The target was bacterial large ribosomal subunit protein uL23.

Target sequence: MMTAQEIIIRPIITEKSNMAVAEGKYTFEVAKEASKTEVKKAVEQLFNVKVVSVNTVSMPGKQKRMGVHTGKTPDWKKAIVKIDTNPSEETYLQKGGKSTTTNKKYNTEIADFNPQV

Starting antibody Fv, with VH and VL each numbered sequentially: VH: EVQLVESGGGLVQPGGSLRLSCAASGFTFSLYDMNWVRQAPGKGLEWVGEIEPKAYRYTTHYAESVKGRFTISRDDSKNSLYLQMNSLKTEDTAVYYCAREVMIEGPGDKLVYIIDPWGQGTTVTVSS VL: DIVMTQTPLSLSVTPGQPASISCKSSQSLVGENYANQLNWVLQKPGQSPQRLIYEASNRFSGVPDRFSGSGSGTDFTLKISRVEAEDVGVYYCMQLYDFLTFGQGTKLEIK

Folding the sequences together gives this model.
């Protein structure tokens, strides 16, 4: 089982990241073998956010930093992760009919994507 | 606020050793390629080397001028980057910067890399 | 290694006048799935380098529009339409197509 740090490889900052971040969308390079469920759990663990959806896109390999080597890199996977930017506190009933609100508080953004471009 | 702070510079004799540190804050350090860059007094910027994230097995690369003498490492649990410098020479005298490398995707899914931010630098003087 | 060559190495400019800096790489900085890997940075006196331009022509947030970059492949230019006193420093082109390398730097002074 891959750790969160093995699933999420690096952030990909998009040119329109201000608009994407306003919609709660964040893009990552992820391990090719990672499932959408594994990506969701990894992002929630790394950033303490509530993930609403994950979409993945298979990408063709490309020449990446290959000045001293020739060759095509392996195919890779891009994940577009949508988070809940206004999460509510979770509530559950205890025995005896009383409701209890959990203390879990999610972040509403991922700071690594604050655009500087 | 994204910050990089170098430390560990000082005066050392030729043939000596010194270890530089770079403390990172304000970002998820483990997800980024990191670079060391130096600047000799009155001279231009010179790349020293880089280290890749854990997912790429912390692979390192070095400028020819330092290969075999310098070792870059990182400790992601401490948000720290290190430069171990051995067999120091007078030409290693410089201000040393750490710098974060960031991947950007533009139109047409084309990639470009930038450096942001730069640290403030730490001074190494190699002199008898 | 990719060699970056800047010209001129020094400029002395009257305030309000334009400045132009050339940067040439020893090989193309464009590849399959990669845009121009050319950045410009400014190092003001006593400071660490600061970002100006990425992808040959895109200004970073906060960079005045009097700065413009152009070029592709191997030939690149940084222009300042009207030089101001705060523009004093050393300008470097740098490439990230391969392992990071820098031009020699161009020192801009006000005369």
């Amino acid at each position: 089982m891959m750790t969160a740090q093995e699933i999420i490889i690096r952030p990909i900052i998009t040119e329109k990241s201000n608009m994407a971040v306003a919609e709660g969308k964040y893009t990552f390079e992820v391990a090719k073998e990672a499932s959408k469920t594994e990506v969701k759990k990894a992002v929630e663990q790394l950033f303490n956010v509530k993930v609403v959806s994950v979409n993945t896109v298979s990408m063709p390999g490309k020449q990446k930093r290959m000045g001293v080597h020739t060759g095509k890199t392996p195919d890779w996977k891009k994940a577009i992760v949508k988070i809940d930017t206004n999460p509510s506190e979770e509530t559950y009933l205890q025995k005896g009919g009383k409701s209890t609100t959990t203390n879990k508080k999610y972040n509403t953004e991922i700071a690594d994507f604050n655009p500087q471009v | 606020e994204v910050q990089l702070v170098e430390s560990g510079g000082g005066l050392v004799q030729p043939g000596g050793s010194l270890r530089l540190s770079c403390a990172a804050s304000g970002f998820t350090f483990s997800l980024y390629d990191m670079n060391w860059v130096r600047q000799a007094p009155g001279k231009g910027l010179e790349w020293v080397g880089e280290i890749e994230p854990k997912a790429y097995r912390y692979t390192t690369h070095y400028a020819e001028s330092v290969k075999g003498r310098f070792t870059i490492s990182r400790d992601d649990s401490k948000n720290s980057l290190y430069l171990q410098m051995n067999s120091l020479k007078t030409e290693d005298t410089a201000v040393y910067y750490c710098a974060r490398e960031v991947m950007i995707e533009g139109p047409g899914d084309k990639l470009v890399y930038i450096i942001d931010p730069w640290g403030q630098g730490t001074t190494v003087t190699v002199s008898s | 290694d990719i060699v970056m060559t800047q010209t001129p190495l020094s400029l002395s400019v009257t305030p309000g006048q334009p400045a132009s800096i050339s940067c040439k790489s020893s090989q193309s900085l464009v590849g399959e799935n990669y845009a121009n890997q050319l950045n410009w940075v400014l190092q003001k006196p006593g400071q660490s380098p600061q970002r100006l331009i990425y992808e040959a022509s895109n200004r970073f947030s906060g960079v005045p529009d009097r700065f413009s970059g152009s070029g592709s492949g191997t030939d690149f230019t940084l222009k300042i339409s009207r030089v101001e006193a705060e523009d004093v420093g050393v300008y470097y082109c740098m490439q990230l197509y391969d392992f990071l390398t820098f031009g020699q730097g161009t020192k801009l002074e006000i005369k």

All structures and binding outcomes here were computed, not measured.

The first variant combined VH K54Y in CDR-H2 with VH D116L in CDR-H3. Neither original residue had a steady target contact. Introducing the pair gave much tighter predicted binding than the starting Fv. VH Tyr54 lay against target Gln5, while VH Leu116 found no lasting partner. Elsewhere, VL Tyr34 gained a hydrogen bond to target Trp76. The new aromatic contact may have helped, but neither mutation was tested alone. Both went into the working design.

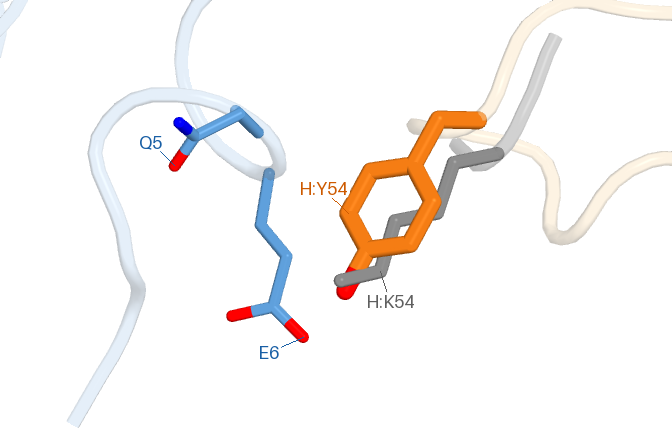
VH K54Y is shown with target Gln5 and Glu6, with the old side chain gray, the new one orange and target residues blue. Throughout, dashed lines are the polar contacts of just the one model drawn; a bond that most other predictions lack is treated as absent in the text.

Next came VL L96D in CDR-L3, where the leucine's backbone had hydrogen-bonded to target Lys62. For this variant, modelled association was strongly disfavored relative to the working design. No reliable pose emerged, so I could only speculate that a charge was poorly tolerated where leucine had supported the loop.

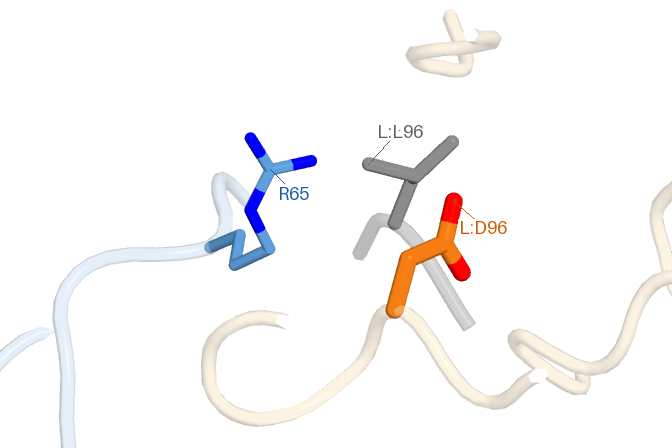
VL L96D is shown with target Arg65.

VH M103P was then paired with VL Y97L. The methionine had touched target Ile12 and shared a backbone hydrogen bond with target Ile13; the tyrosine had both packed against and backbone-bonded to target Lys62. This variant's predicted affinity appeared far lower than the working design's. Both backbone bonds survived, and VH Pro103 touched target Arg10 and Ile12, but VL Leu97 lacked the tyrosine's packing. Either mutation could have been responsible.

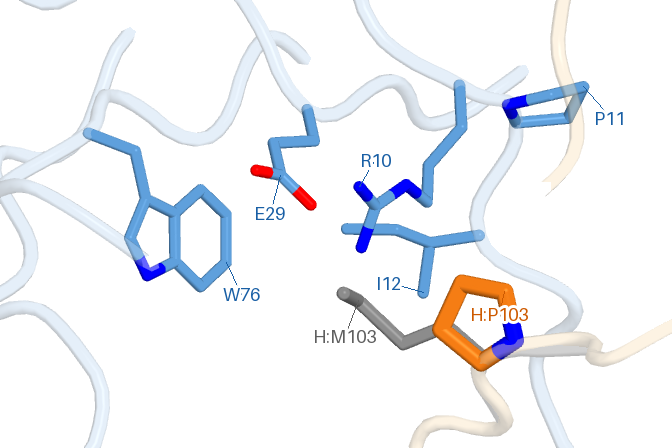
VH M103P is shown with target Arg10, Pro11, Ile12, Glu29 and Trp76.

The VL L96E plus VL Y97T variant was built from the working design, replacing two neighbors whose backbones bonded to target Lys62. It was predicted to be much the weaker binder. The complex could not be placed with confidence. A second acid faring badly at VL 96 suggested a dislike of negative charge there, although losing the tyrosine confounded that reading.

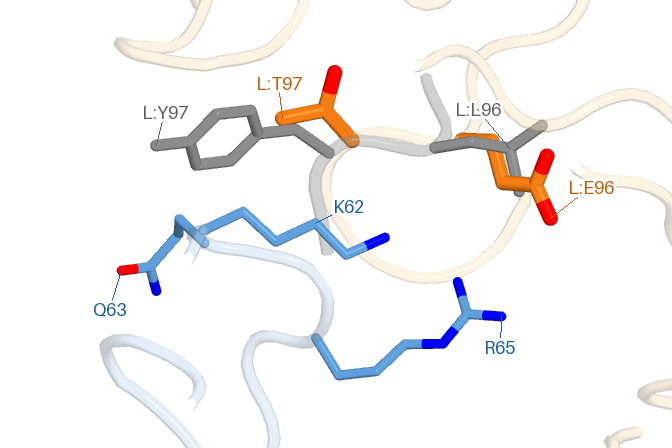
VL Y97T and L96E are shown with target Lys62, Gln63 and Arg65.

VH F27P replaced a CDR-H1 phenylalanine that had only grazed target Asp112. What it produced was much weaker computed binding. The proline reached target Phe47 and Ala111, but VH Thr28 lost its backbone bond to target Asp112, and VH Leu31 came off target Phe47. Proline probably reshaped the loop at its neighbors' expense.

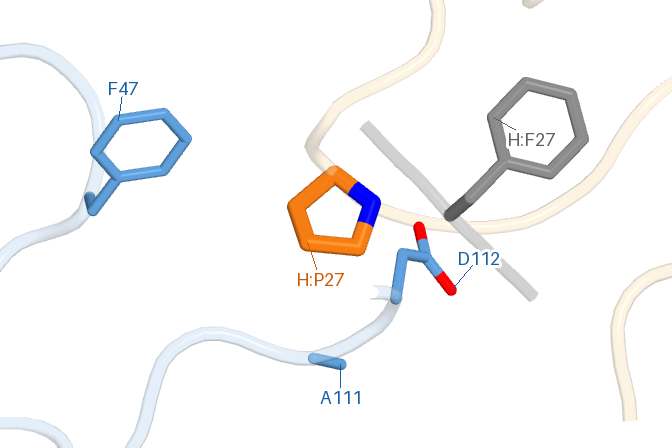
VH F27P is shown with target Phe47, Ala111 and Asp112, with the old binder overlaid on the new pose.

VH Y32H and VH P53S came together. The tyrosine had rested on target Pro11, and the proline had brushed target Ile9 and Arg10. With both introduced, we saw looser predicted binding than in the working design. Histidine kept the tyrosine's contact and serine skimmed target Ile9, but VH Asp33 lost its salt bridge to target Arg10. That loss plausibly mattered, whichever mutation caused it.

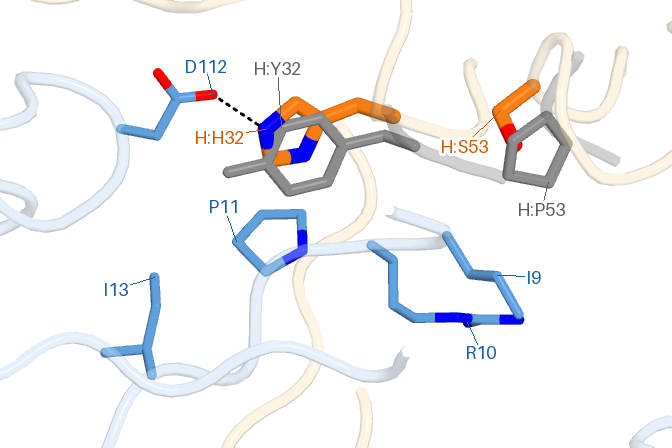
VH Y32H and P53S are shown with target Ile9, Arg10, Pro11, Ile13 and Asp112.

VH Y56W changed a CDR-H2 tyrosine that had packed against target Ile9 and Arg10 and hydrogen-bonded to target Glu29. Predicted association was heavily disfavored relative to the working design. Of those partners, tryptophan retained only the isoleucine. The site seemed to suit tyrosine's size and its hydroxyl, a good donor to a carboxylate.

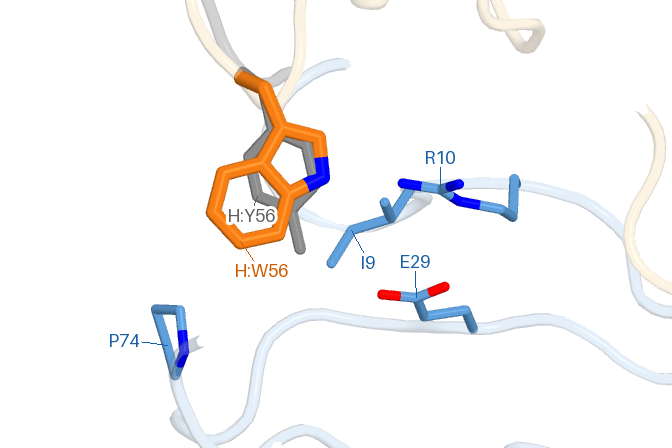
VH Y56W is shown with target Ile9, Arg10, Glu29 and Pro74.

VH M103P returned alone, at the CDR-H3 methionine that engaged target Ile12 and Ile13. Its computed affinity looked far lower than the working design's. Proline kept both contacts and added target Arg10, which VH Tyr56 stopped touching. This mutation was therefore damaging by itself. The contacts hardly explained the size of the drop, though a rigid ring may have strained the backbone pairing.

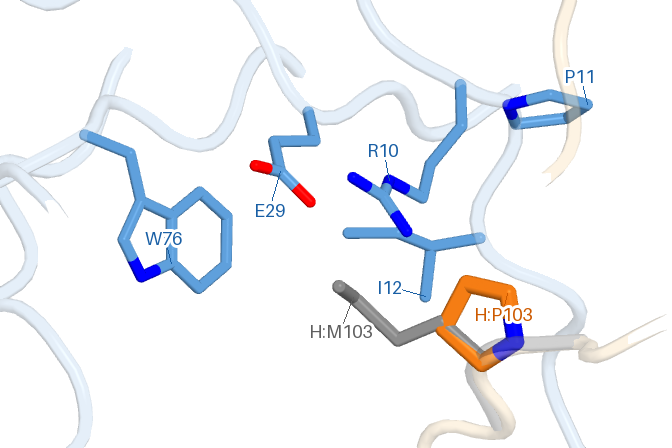
VH M103P is shown among target Arg10, Pro11, Ile12, Glu29 and Trp76.

Another variant built from the working design carried VH I104T and VL N33Q. The isoleucine had leaned on target Ile13, and the CDR-L1 asparagine on target Met59 and Pro60. It was modelled as by far the weaker binder. There was no trustworthy pose to inspect. Putting a polar group against a hydrophobic partner was one possible cost, but the two mutations could not be separated.

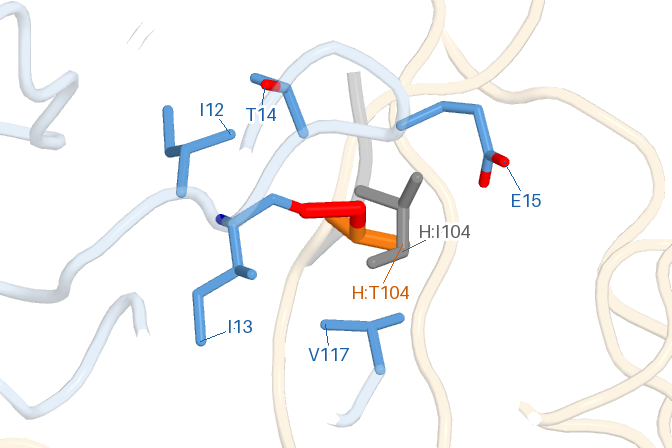
VH I104T is shown with target Ile12, Ile13, Thr14, Glu15 and Val117.

VH G106L added a side chain where a CDR-H3 glycine had scarcely reached target Glu15. What it produced was tighter predicted binding. Leucine packed against that glutamate, as did VH Ile104, and VH Leu111 met target Met59. A close like-charge approach between VL Glu55 and target Glu15 also disappeared. Better packing and less repulsion probably both contributed, and the mutation joined the working design.

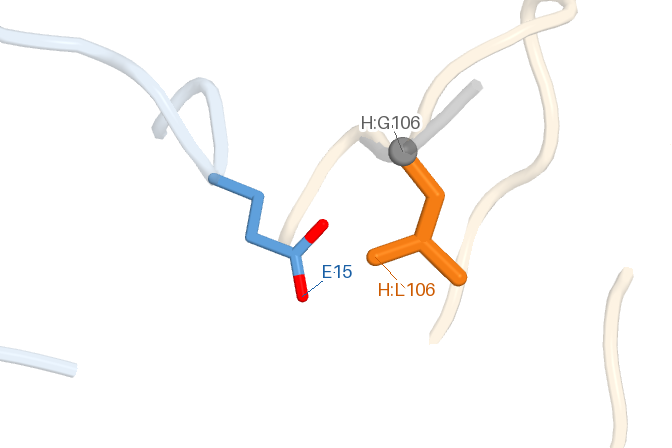
VH G106L is shown with target Glu15.

VL Y97L was then tried alone. By now the tyrosine packed against target Lys62 and Gln63 and made a hydrogen bond to each. Introducing leucine gave much looser modelled binding than the updated working design. It made only glancing contact with target Gln63, Lys64 and Arg65, and the recent packing gains at VH Ile104 and VH Leu111 vanished. The smaller side chain apparently could not hold this target segment.

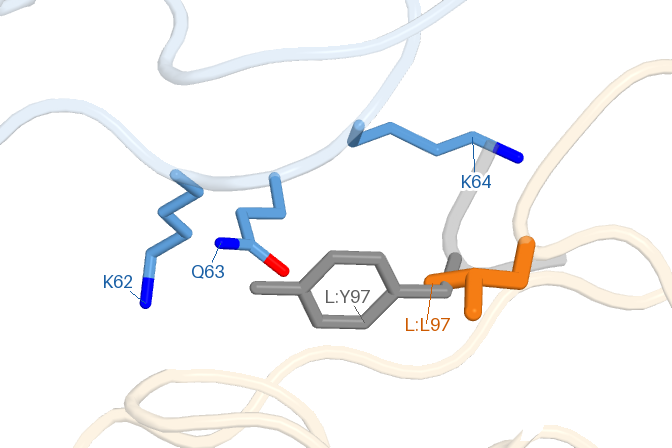
VL Y97L is shown with target Lys62, Gln63 and Lys64.

VL Y97P replaced that same tyrosine, alongside VH F27Y at the phenylalanine bordering target Asp112. For the binder carrying both, computed association was greatly disfavored relative to the working design. The pose shifted, with VL Pro97 just skimming target Lys64 and Arg65, and VH Tyr27 still only brushing target Asp112. Given the leucine result, losing VL Tyr97 was the likelier cause, though this pair could not prove it.

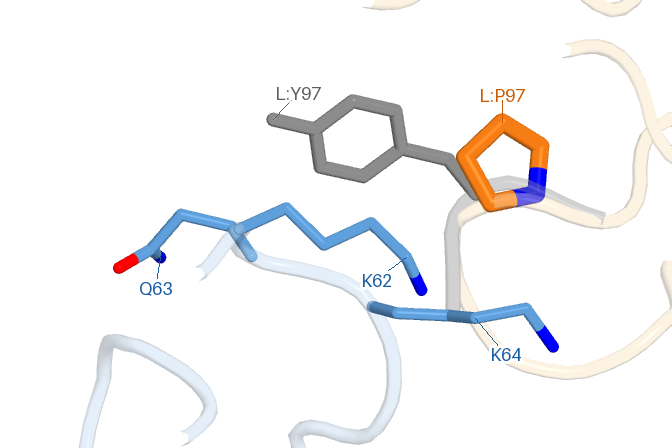
VL Y97P is shown with target Lys62, Gln63 and Lys64.

VH E105M replaced a CDR-H3 glutamate that had formed a salt bridge with target Lys78 and backbone bonds with target Ile13 and Glu15. Its predicted affinity appeared higher than the working design's. Methionine preserved both backbone bonds and packed against target Ile12 and Lys78. Nonpolar contact there may have been worth more than a salt bridge, whose charges must shed water to pair. The mutation was carried forward.

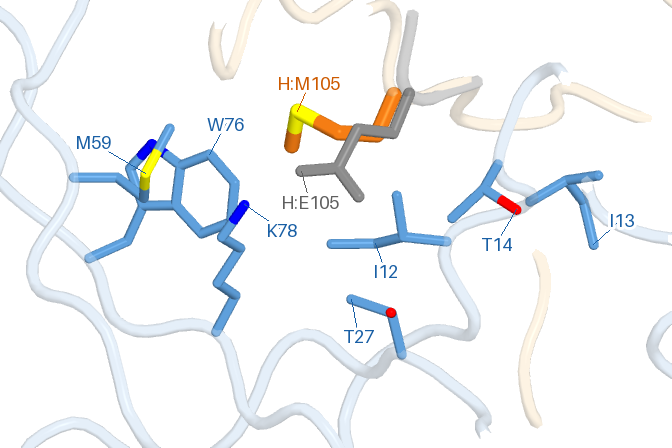
VH E105M is shown with target Ile12, Ile13, Thr14, Thr27, Met59, Trp76 and Lys78.

The VH Y32R variant was built from that working design, replacing the CDR-H1 tyrosine on target Pro11. It was the weaker binder in the prediction. Arginine kept that contact and added a hydrogen bond to the backbone of target Asp112, but despite some new packing elsewhere, VH Ile104 left target Ile13. Tyrosine's broad ring may have fitted the proline better, consistent with the earlier histidine-containing pair.

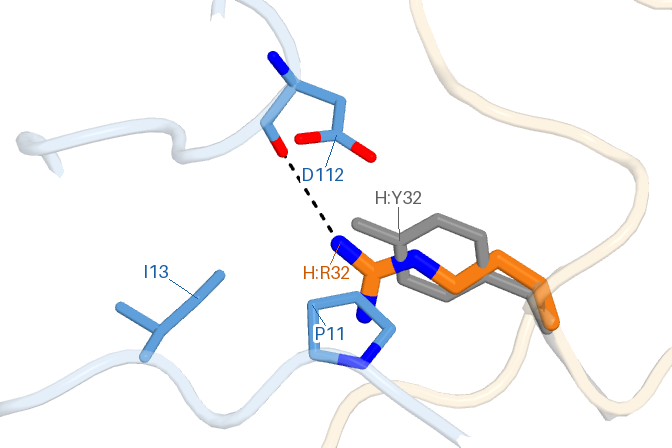
VH Y32R is shown with target Pro11, Ile13 and Asp112.

The best design overall carried VH K54Y, E105M, G106L and D116L, with VL unchanged. It had a confidently modelled interface and was predicted to bind far better than the starting Fv.

Final sequence: VH: EVQLVESGGGLVQPGGSLRLSCAASGFTFSLYDMNWVRQAPGKGLEWVGEIEPYAYRYTTHYAESVKGRFTISRDDSKNSLYLQMNSLKTEDTAVYYCAREVMIMLPGDKLVYIILPWGQGTTVTVSS VL: DIVMTQTPLSLSVTPGQPASISCKSSQSLVGENYANQLNWVLQKPGQSPQRLIYEASNRFSGVPDRFSGSGSGTDFTLKISRVEAEDVGVYYCMQLYDFLTFGQGTKLEIK

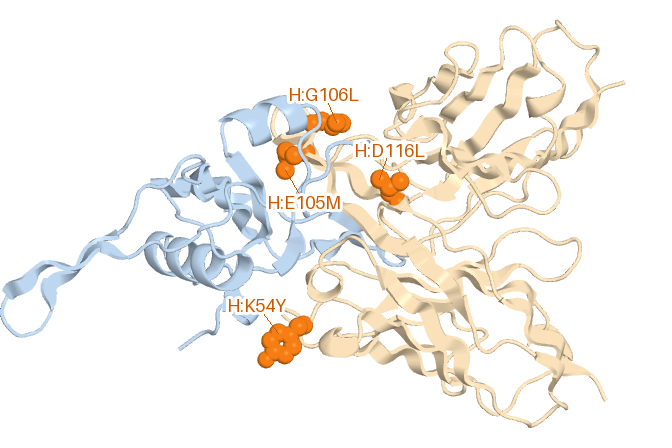
The whole final complex is shown with the target pale blue, the binder pale orange and side chains that differ from the start as orange spheres.

For uL23, the predictions favored a CDR-H3 that paired its backbone with target Ile13 and Glu15 while presenting hydrophobic side chains: VH Met103, Ile104, Met105 and Leu106. They favored tyrosine at VH 32 against target Pro11, at VH 56 against target Ile9, Arg10 and Glu29, and at VL 97 against target Lys62 and Gln63. VH Tyr54 and Leu116 were supported only as a pair. In the final model, VH Asp33, VH Asp109 and VL Asp98 formed salt bridges with target Arg10, Lys78 and Lys64 respectively, though none was tested directly.

The predictions argued against proline at VH 27 or 103, acids at VL 96 despite the basic target segment nearby, and the replacements tried for those three tyrosines. The single mutations they rewarded added nonpolar packing along CDR-H3 while leaving its backbone hydrogen bonds intact.